Biochemist: The target is an acyl-CoA thioesterase from Alphaproteobacteria: MPADTNPAGDIFGGWLMSQMDLAAGNLAGRVSQGRGATVAVEAMQFLRPVKVGDEVTLYATLKSVGRTSMRIHVDVWARSRFAKEGAKVTDADFVFVALDEDGNSRAIFPGS

The starting nanobody, numbered sequentially along its chain, is: EVQLVESGGGLVQAGGSLRLSCVASGITSNLFYMAWYRQPPGNERDWVATIIDDLPFYADSVKGRFTVSRDNAKNTLYLQMNSLEPEDTATYYCWDGERNIWGQGTLVTVSS

This is the structural model for those sequences.
């Protein structure tokens, strides 16, 4: 907890980025039916801080699938316990590559 | 336990259309990852189309002629087949990619 916050009680962006990567990776594994690796993170902008105690919700959405790659958009919303509605914290595109047992890229769909 | 039942196959003249249905029973969650395969007489099963969430993907041989779609309210996967060719003759199978479950198949015969 203290290692994940700055002195003012804000959650460090690195922690949030790791949660986004985990969410995107989970979806990538379902799509590719196997191992994957993050190869890029694009277009990330932190619009507002996240405070300790905020309710954080991440949404991962499949944007596209290439022969070996997947593009997954992650949206992050935070709501304080005093707020009726959440506010957007950040979003980004995460690019994953499907891997075989040897760590080489592989096709996601059979016969592709 | 999930079961998949295909229907809508039959005899059709070249250039014609058919719509196949795959009804899923025993579902406790949405049909996230579904596909159509086909097995021509005396041959191996070939990939036809996949739908993941709401994103469709097609084998090159069917692009522009076939459309995969899903109705979550009815737990039903569809394959709209247009401009049918004799080479489309096959038993068509529905597949749930999350659970690795196959239907029993529905025969499509396209006469010249």
């Amino acid at each position: 907890m203290p290692a994940d916050t700055n002195p003012a009680g804000d959650i460090f962006g690195g922690w949030l980025m790791s949660q986004m990567d985990l969410a995107a990776g989970n979806l990538a594994g379902r799509v590719s039916q196997g191992r994957g690796a993050t190869v890029a993170v694009e277009a990330m902008q932190f619009l507002r801080p996240v405070k300790v105690g905020d309710e954080v919700t991440l949404y991962a959405t499949l944007k596209s699938v290439g022969r070996t790659s997947m593009r997954i958009h992650v949206d992050v919303w935070a709501r304080s316990r005093f707020a009726k509605e959440g506010a957007k914290v950040t979003d980004a595109d995460f690019v994953f590559v499907a891997l075989d047992e040897d760590g080489n890229s592989r096709a996601i769909f059979p016969g592709s | 336990e999930v079961q998949l039942v295909e229907s809508g196959g039959g005899l059709v003249q070249a250039g014609g259309s058919l719509r196949l249905s795959c009804v899923a029973s025993g579902i406790t969650s949405n049909l996230f990852y579904m596909a159509w395969y086909r097995q021509p007489p005396g041959n191996e099963r070939d990939w036809v189309a996949t739908i993941i969430d709401d994103l469709p993907f097609y084998a090159d041989s069917v692009k522009g002629r076939f459309t995969v779609s899903r109705d979550n309210a009815k737990n039903t996967l569809y394959l709209q087949m247009n401009s049918l060719e004799p080479e489309d003759t096959a038993t068509y199978y529905c597949w749930d990619g999350e659970r690795n479950i196959w239907g029993q198949g529905t025969l499509v015969t396209v006469s010249s």

Structural biologist: Every structure and every change in binding here is computed rather than measured.

Biochemist: The first step changes the binder's CDR3, with G to A at position 97 and N to K at position 100. What happens?

Structural biologist: Predicted affinity rises. N100 has no stable contact with the target, whereas the longer K100 hydrogen bonds to target Q33. Meanwhile A97 only grazes Q33, giving up the backbone hydrogen bond that glycine makes. Lysine's reach may outweigh that loss, but neither substitution is tested alone. Both enter the reference, the best design so far, on which each step builds.

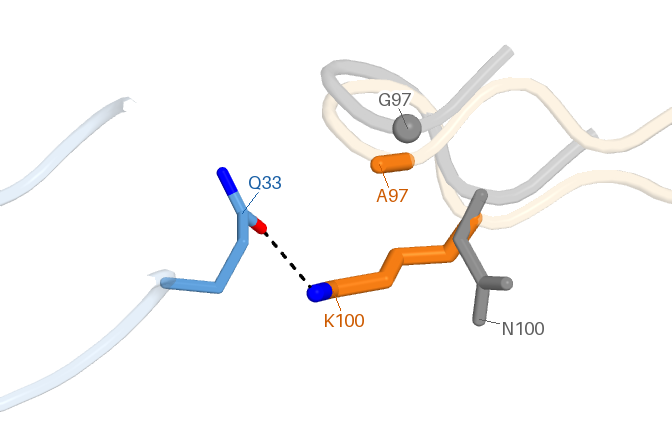
G to A at position 97 and N to K at position 100, with old side chains gray, new ones orange and target Q33 blue. Throughout, dashed lines are the polar contacts of just the one model drawn; a bond that most other predictions lack is treated as absent in the text.

Biochemist: What about L to G at position 55, in CDR2?

Structural biologist: That is predicted to weaken binding. Leucine rests against target L62 and K63, and glycine, with no side chain, holds on to neither. Binder W47 also shifts from target P110 to S112. Lost hydrophobic contact and a looser loop are plausible causes. The reference keeps L55.

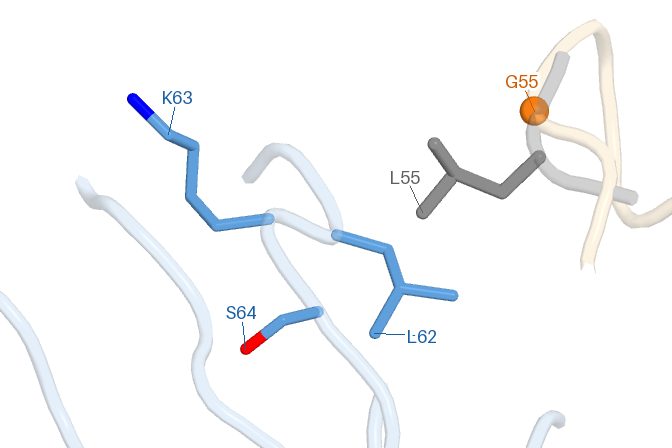
L to G at position 55, beside target L62, K63 and S64.

Biochemist: And F to K at position 32, in CDR1?

Structural biologist: It is predicted to be harmless, though no gain, so F32 stays. The phenyl ring lies against L27 and R30 on a target helix, while lysine only brushes R30. Some other packing is lost too, but binder D53 gains a salt bridge to R30, and binder Y37 a hydrogen bond to the backbone of target P110. These may offset the missing ring.

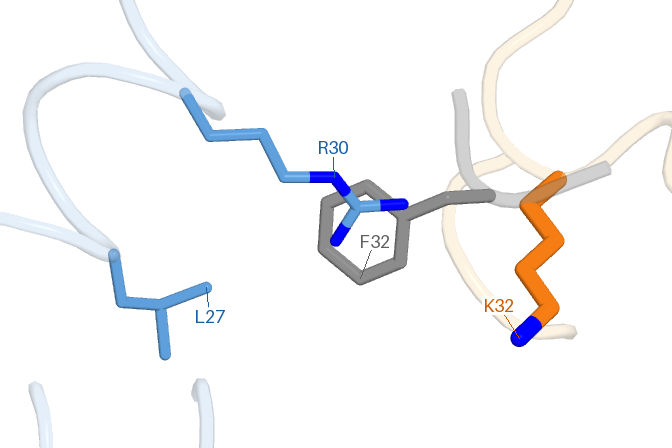
F to K at position 32, with target L27 and R30.

Biochemist: Suppose we pair F to M at position 57, in CDR2, with E to Y at position 98, in CDR3.

Structural biologist: Predicted affinity falls sharply, and both are dropped. In the reference, F57 sits against target V65 and F109, and E98 forms a salt bridge with target R30. The variant cannot be placed reliably on the target, so its contacts are unknown. Removing that ring and that charge together may cost two anchors at once.

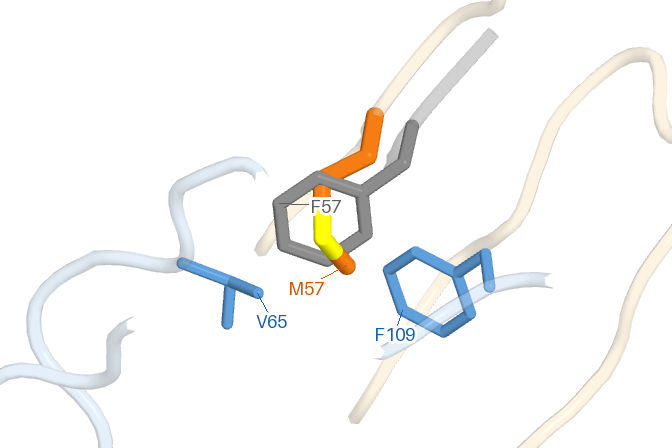
F to M at position 57, with target V65 and F109.

Biochemist: How about Y to F at position 33, in CDR1, with L to V at position 55?

Structural biologist: The pair is predicted to be harmful. Y33 hydrogen bonds to the backbone of target V31, which phenylalanine, lacking the hydroxyl, cannot do. Its ring still meets target V31 and Q33, and trades R30 for F109. The shorter V55 scarcely reaches target L62, and binder K100 loses its bond to Q33. Any of these losses could matter, and the reference stands.

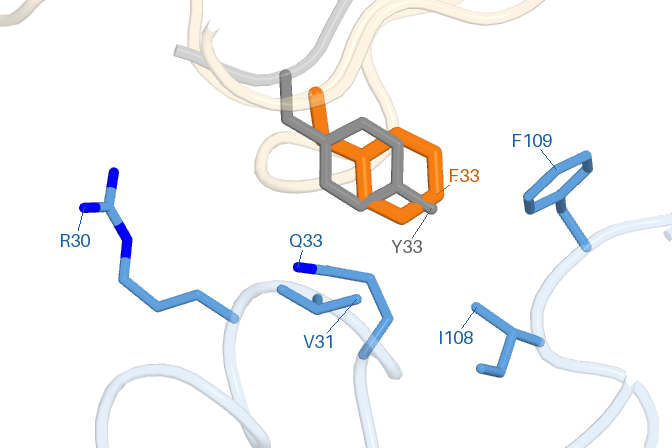
Y to F at position 33, among target R30, V31, Q33, I108 and F109.

Biochemist: What comes of F to I at position 32 with T to V at position 50, in CDR2?

Structural biologist: Predicted affinity decreases, so neither is kept. I32 loses target L27 and hardly meets R30, while V50 contacts target F109 just as threonine does. Other contacts shuffle: binder I52 leaves F109, and binder D46 picks up target S112. A branched side chain may fit the helix poorly, but lysine's similar loss of contact is tolerated, so the substitution at 50 may also matter.

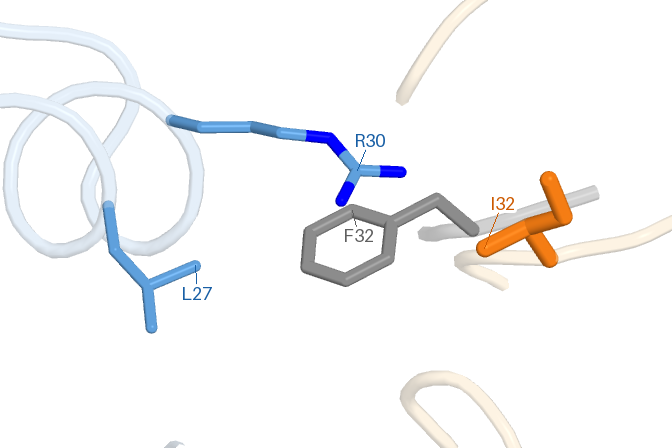
F to I at position 32, beside target L27 and R30.

Biochemist: Take F to Y at position 57 together with E to D at position 98.

Structural biologist: This step is predicted to strengthen binding, and both substitutions join the reference. Y57 keeps the ring against target V65 and F109 and adds a hydrogen bond to the backbone of V65, in a strand. D98 preserves the salt bridge with target R30 and also packs against it. Each keeps its old role and adds something, so the credit cannot be divided.

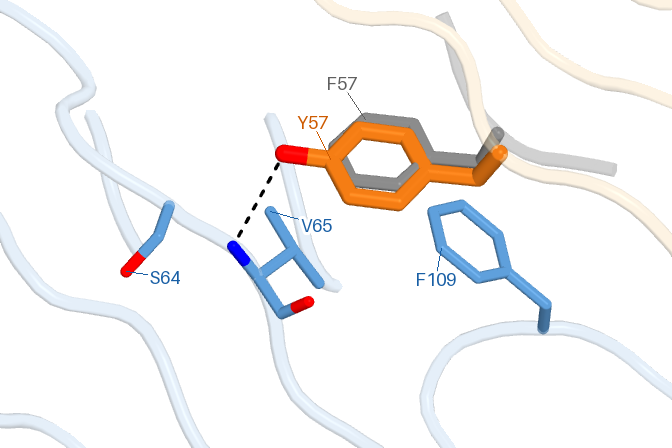
F to Y at position 57, with target S64, V65 and F109.

Biochemist: What follows from T to D at position 50 and Y to L at position 57?

Structural biologist: A large fall in predicted affinity, which leaves the reference as it is. T50 and Y57 both lie against target F109, but the variant has no trustworthy modelled arrangement to compare. Leucine cannot supply tyrosine's hydroxyl, and burying a charged aspartate beside a phenyl ring is probably costly.

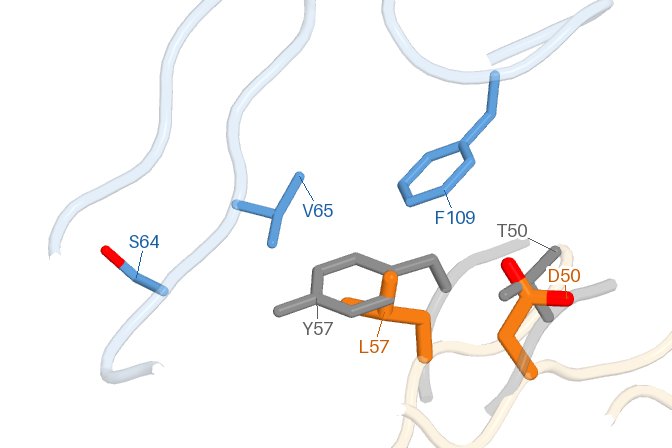
T to D at position 50 and Y to L at position 57, with target S64, V65 and F109.

Biochemist: And D to S at position 98?

Structural biologist: Serine is predicted to be harmful. Aspartate pairs with the positive charge of target R30, whereas the small, neutral serine makes only glancing contact. The lost salt bridge is the likely reason, and D98 stays.

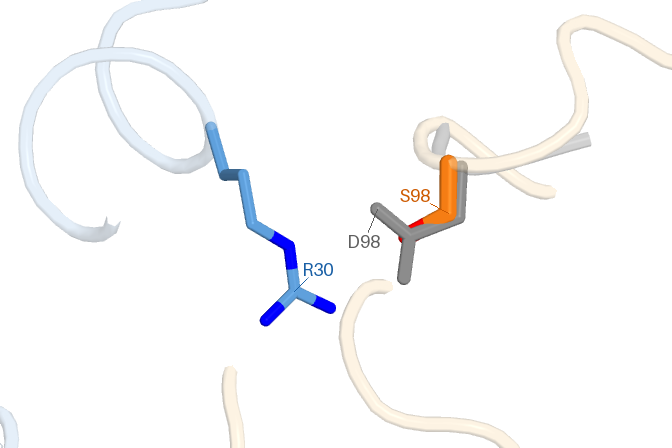
D to S at position 98, next to target R30.

Biochemist: What does Y to L at position 57 do alone?

Structural biologist: Predicted affinity decreases, so Y57 remains. Leucine still contacts target V65 and F109, but the backbone hydrogen bond disappears, and binder I52 slips off F109. Hydrophobic bulk alone seems insufficient. The decrease is smaller than when D50 accompanies it, which suggests that the aspartate does harm of its own.

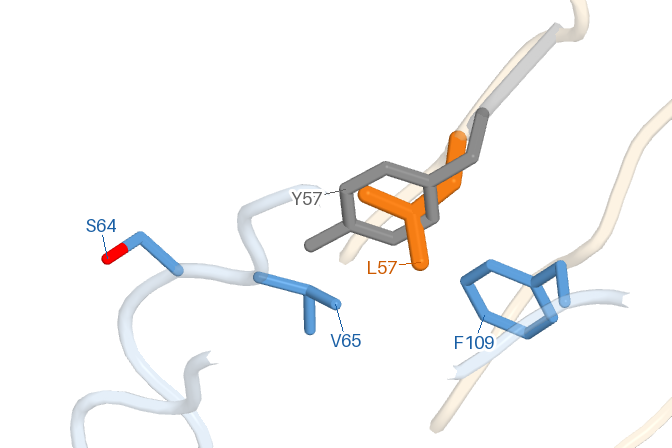
Y to L at position 57, beside target S64, V65 and F109.

Biochemist: How does Y to R at position 57 compare with the reference?

Structural biologist: It is also predicted to weaken binding, and is set aside. Arginine retains a hydrogen bond to the backbone of target V65 and contact with F109, but no longer packs against V65. Taken with leucine, this suggests that the site favors packing and hydrogen bonding together, as tyrosine provides.

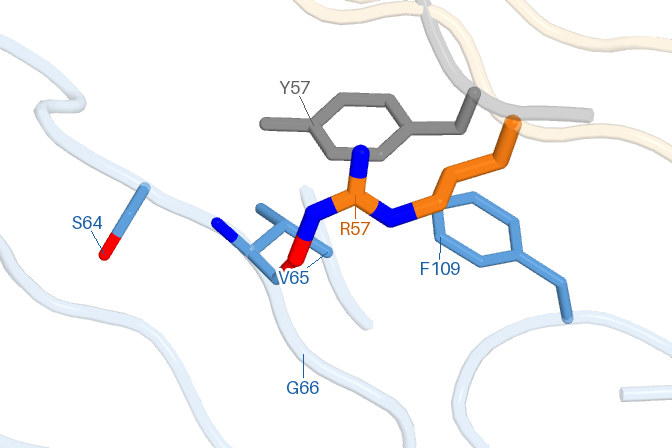
Y to R at position 57, with target S64, V65, G66 and F109.

Biochemist: What about D to Q at position 98?

Structural biologist: Predicted affinity falls, and the reference keeps D98. Glutamine only skims target R30 and Q33, with no salt bridge. Since a short and a long neutral side chain both fare worse than aspartate, the negative charge appears to be what counts.

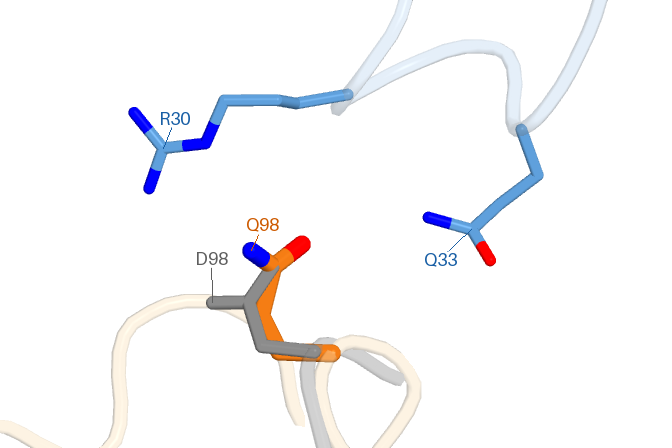
D to Q at position 98, near target R30 and Q33.

Biochemist: And F to Y at position 32?

Structural biologist: Predicted affinity is essentially unchanged. Tyrosine covers target L27 and R30 as phenylalanine does, and its hydroxyl finds no hydrogen bond on the target, which may be why it adds nothing. F32 is retained.

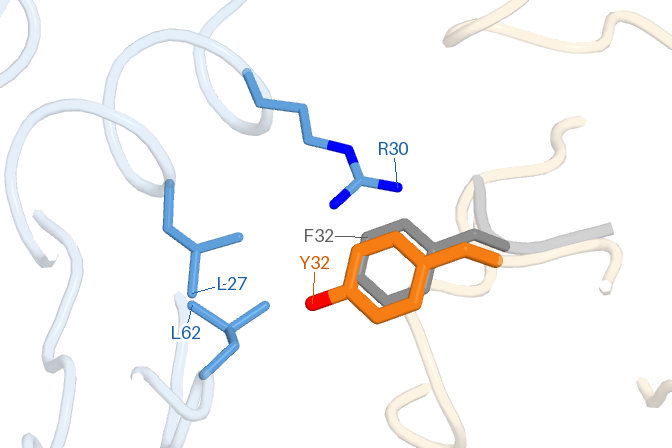
F to Y at position 32, with target L27, R30 and L62.

Biochemist: Consider Y to H at position 33 with L to V at position 55.

Structural biologist: Together they are predicted to be harmful, and neither carries forward. H33 hydrogen bonds to the backbones of target R30 and V31, but its smaller ring packs against V31 alone, losing R30 and Q33. V55 and binder I52 both lose target L62, and binder Y57 loses its hydrogen bond. The extra bond at 33 apparently cannot compensate. Both steps that alter Y33 include V55, so the cost of replacing that tyrosine remains uncertain.

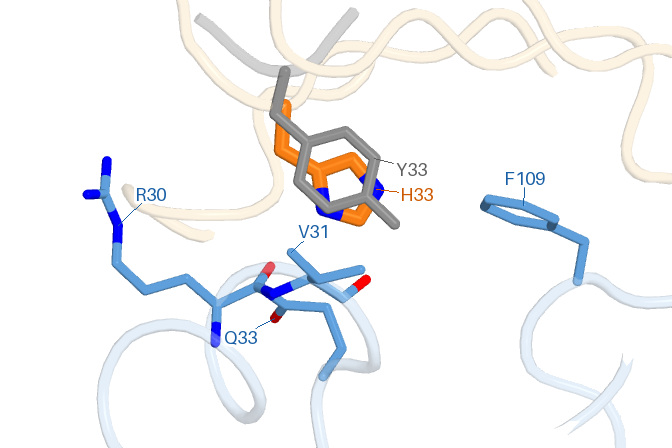
Y to H at position 33, among target R30, V31, Q33 and F109.

Biochemist: What happens with F to V at position 32 and Y to R at position 57?

Structural biologist: Predicted affinity decreases, and the reference holds. Valine loses target L27 and barely reaches R30. R57 bonds to the backbone of target V65 and contacts G66 and F109, again without packing against V65. Arginine is unfavorable by itself, so valine's share is unclear.

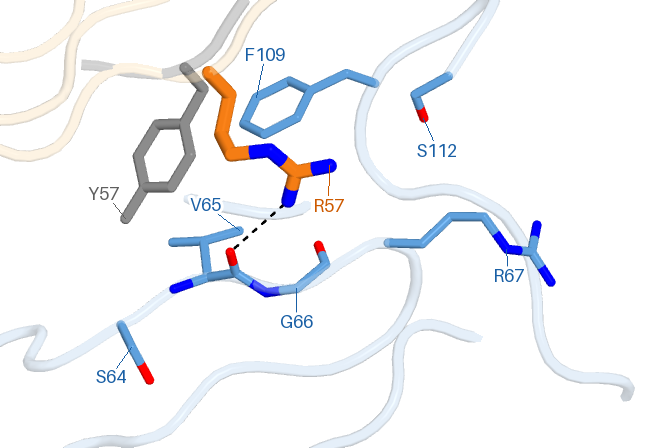
Y to R at position 57, with target S64, V65, G66, R67, F109 and S112.

Biochemist: And F to W at position 32?

Structural biologist: Tryptophan is predicted to be helpful, and it enters the reference. It keeps the contacts with target L27 and R30 and extends to V31. Its larger ring system probably covers more of the helix's nonpolar surface, including the hydrocarbon stem of the arginine.

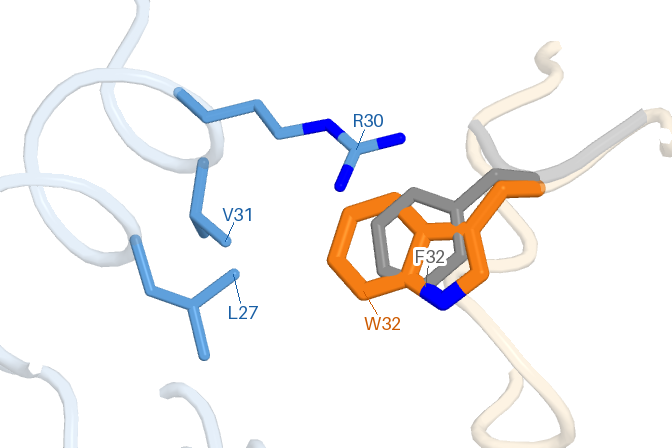
F to W at position 32, beside target L27, R30 and V31.

Biochemist: Which design comes out best overall?

Structural biologist: The one carrying W32, Y57, A97, D98 and K100. Its predicted affinity is far above that of the start, and its interface is modelled with confidence: EVQLVESGGGLVQAGGSLRLSCVASGITSNLWYMAWYRQPPGNERDWVATIIDDLPYYADSVKGRFTVSRDNAKNTLYLQMNSLEPEDTATYYCWDADRKIWGQGTLVTVSS

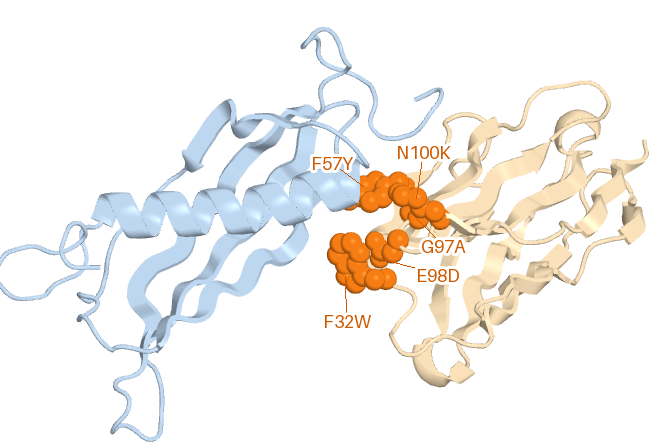
The whole final complex, with the target pale blue, the binder pale orange and side chains that differ from the start as orange spheres.

Biochemist: So what does this target want from a binder?

Structural biologist: Along the target helix, the predictions favor tryptophan at binder position 32, although phenylalanine, tyrosine and even lysine do about equally well below it. They favor an acid at 98 facing target R30. Binder Y33 bonds to the backbone of target V31, and K100, tested only alongside A97, reaches target Q33.

Around target L62, V65 and F109, they favor tyrosine at binder position 57, for both packing and a backbone hydrogen bond, and leucine at 55. Binder W47, T50 and I52 surround F109, with Y37 against target P110. The predictions argue against neutralizing 98, shrinking 55, placing aspartate at 50, or exchanging the tyrosine at 57 for a side chain that does only part of its job.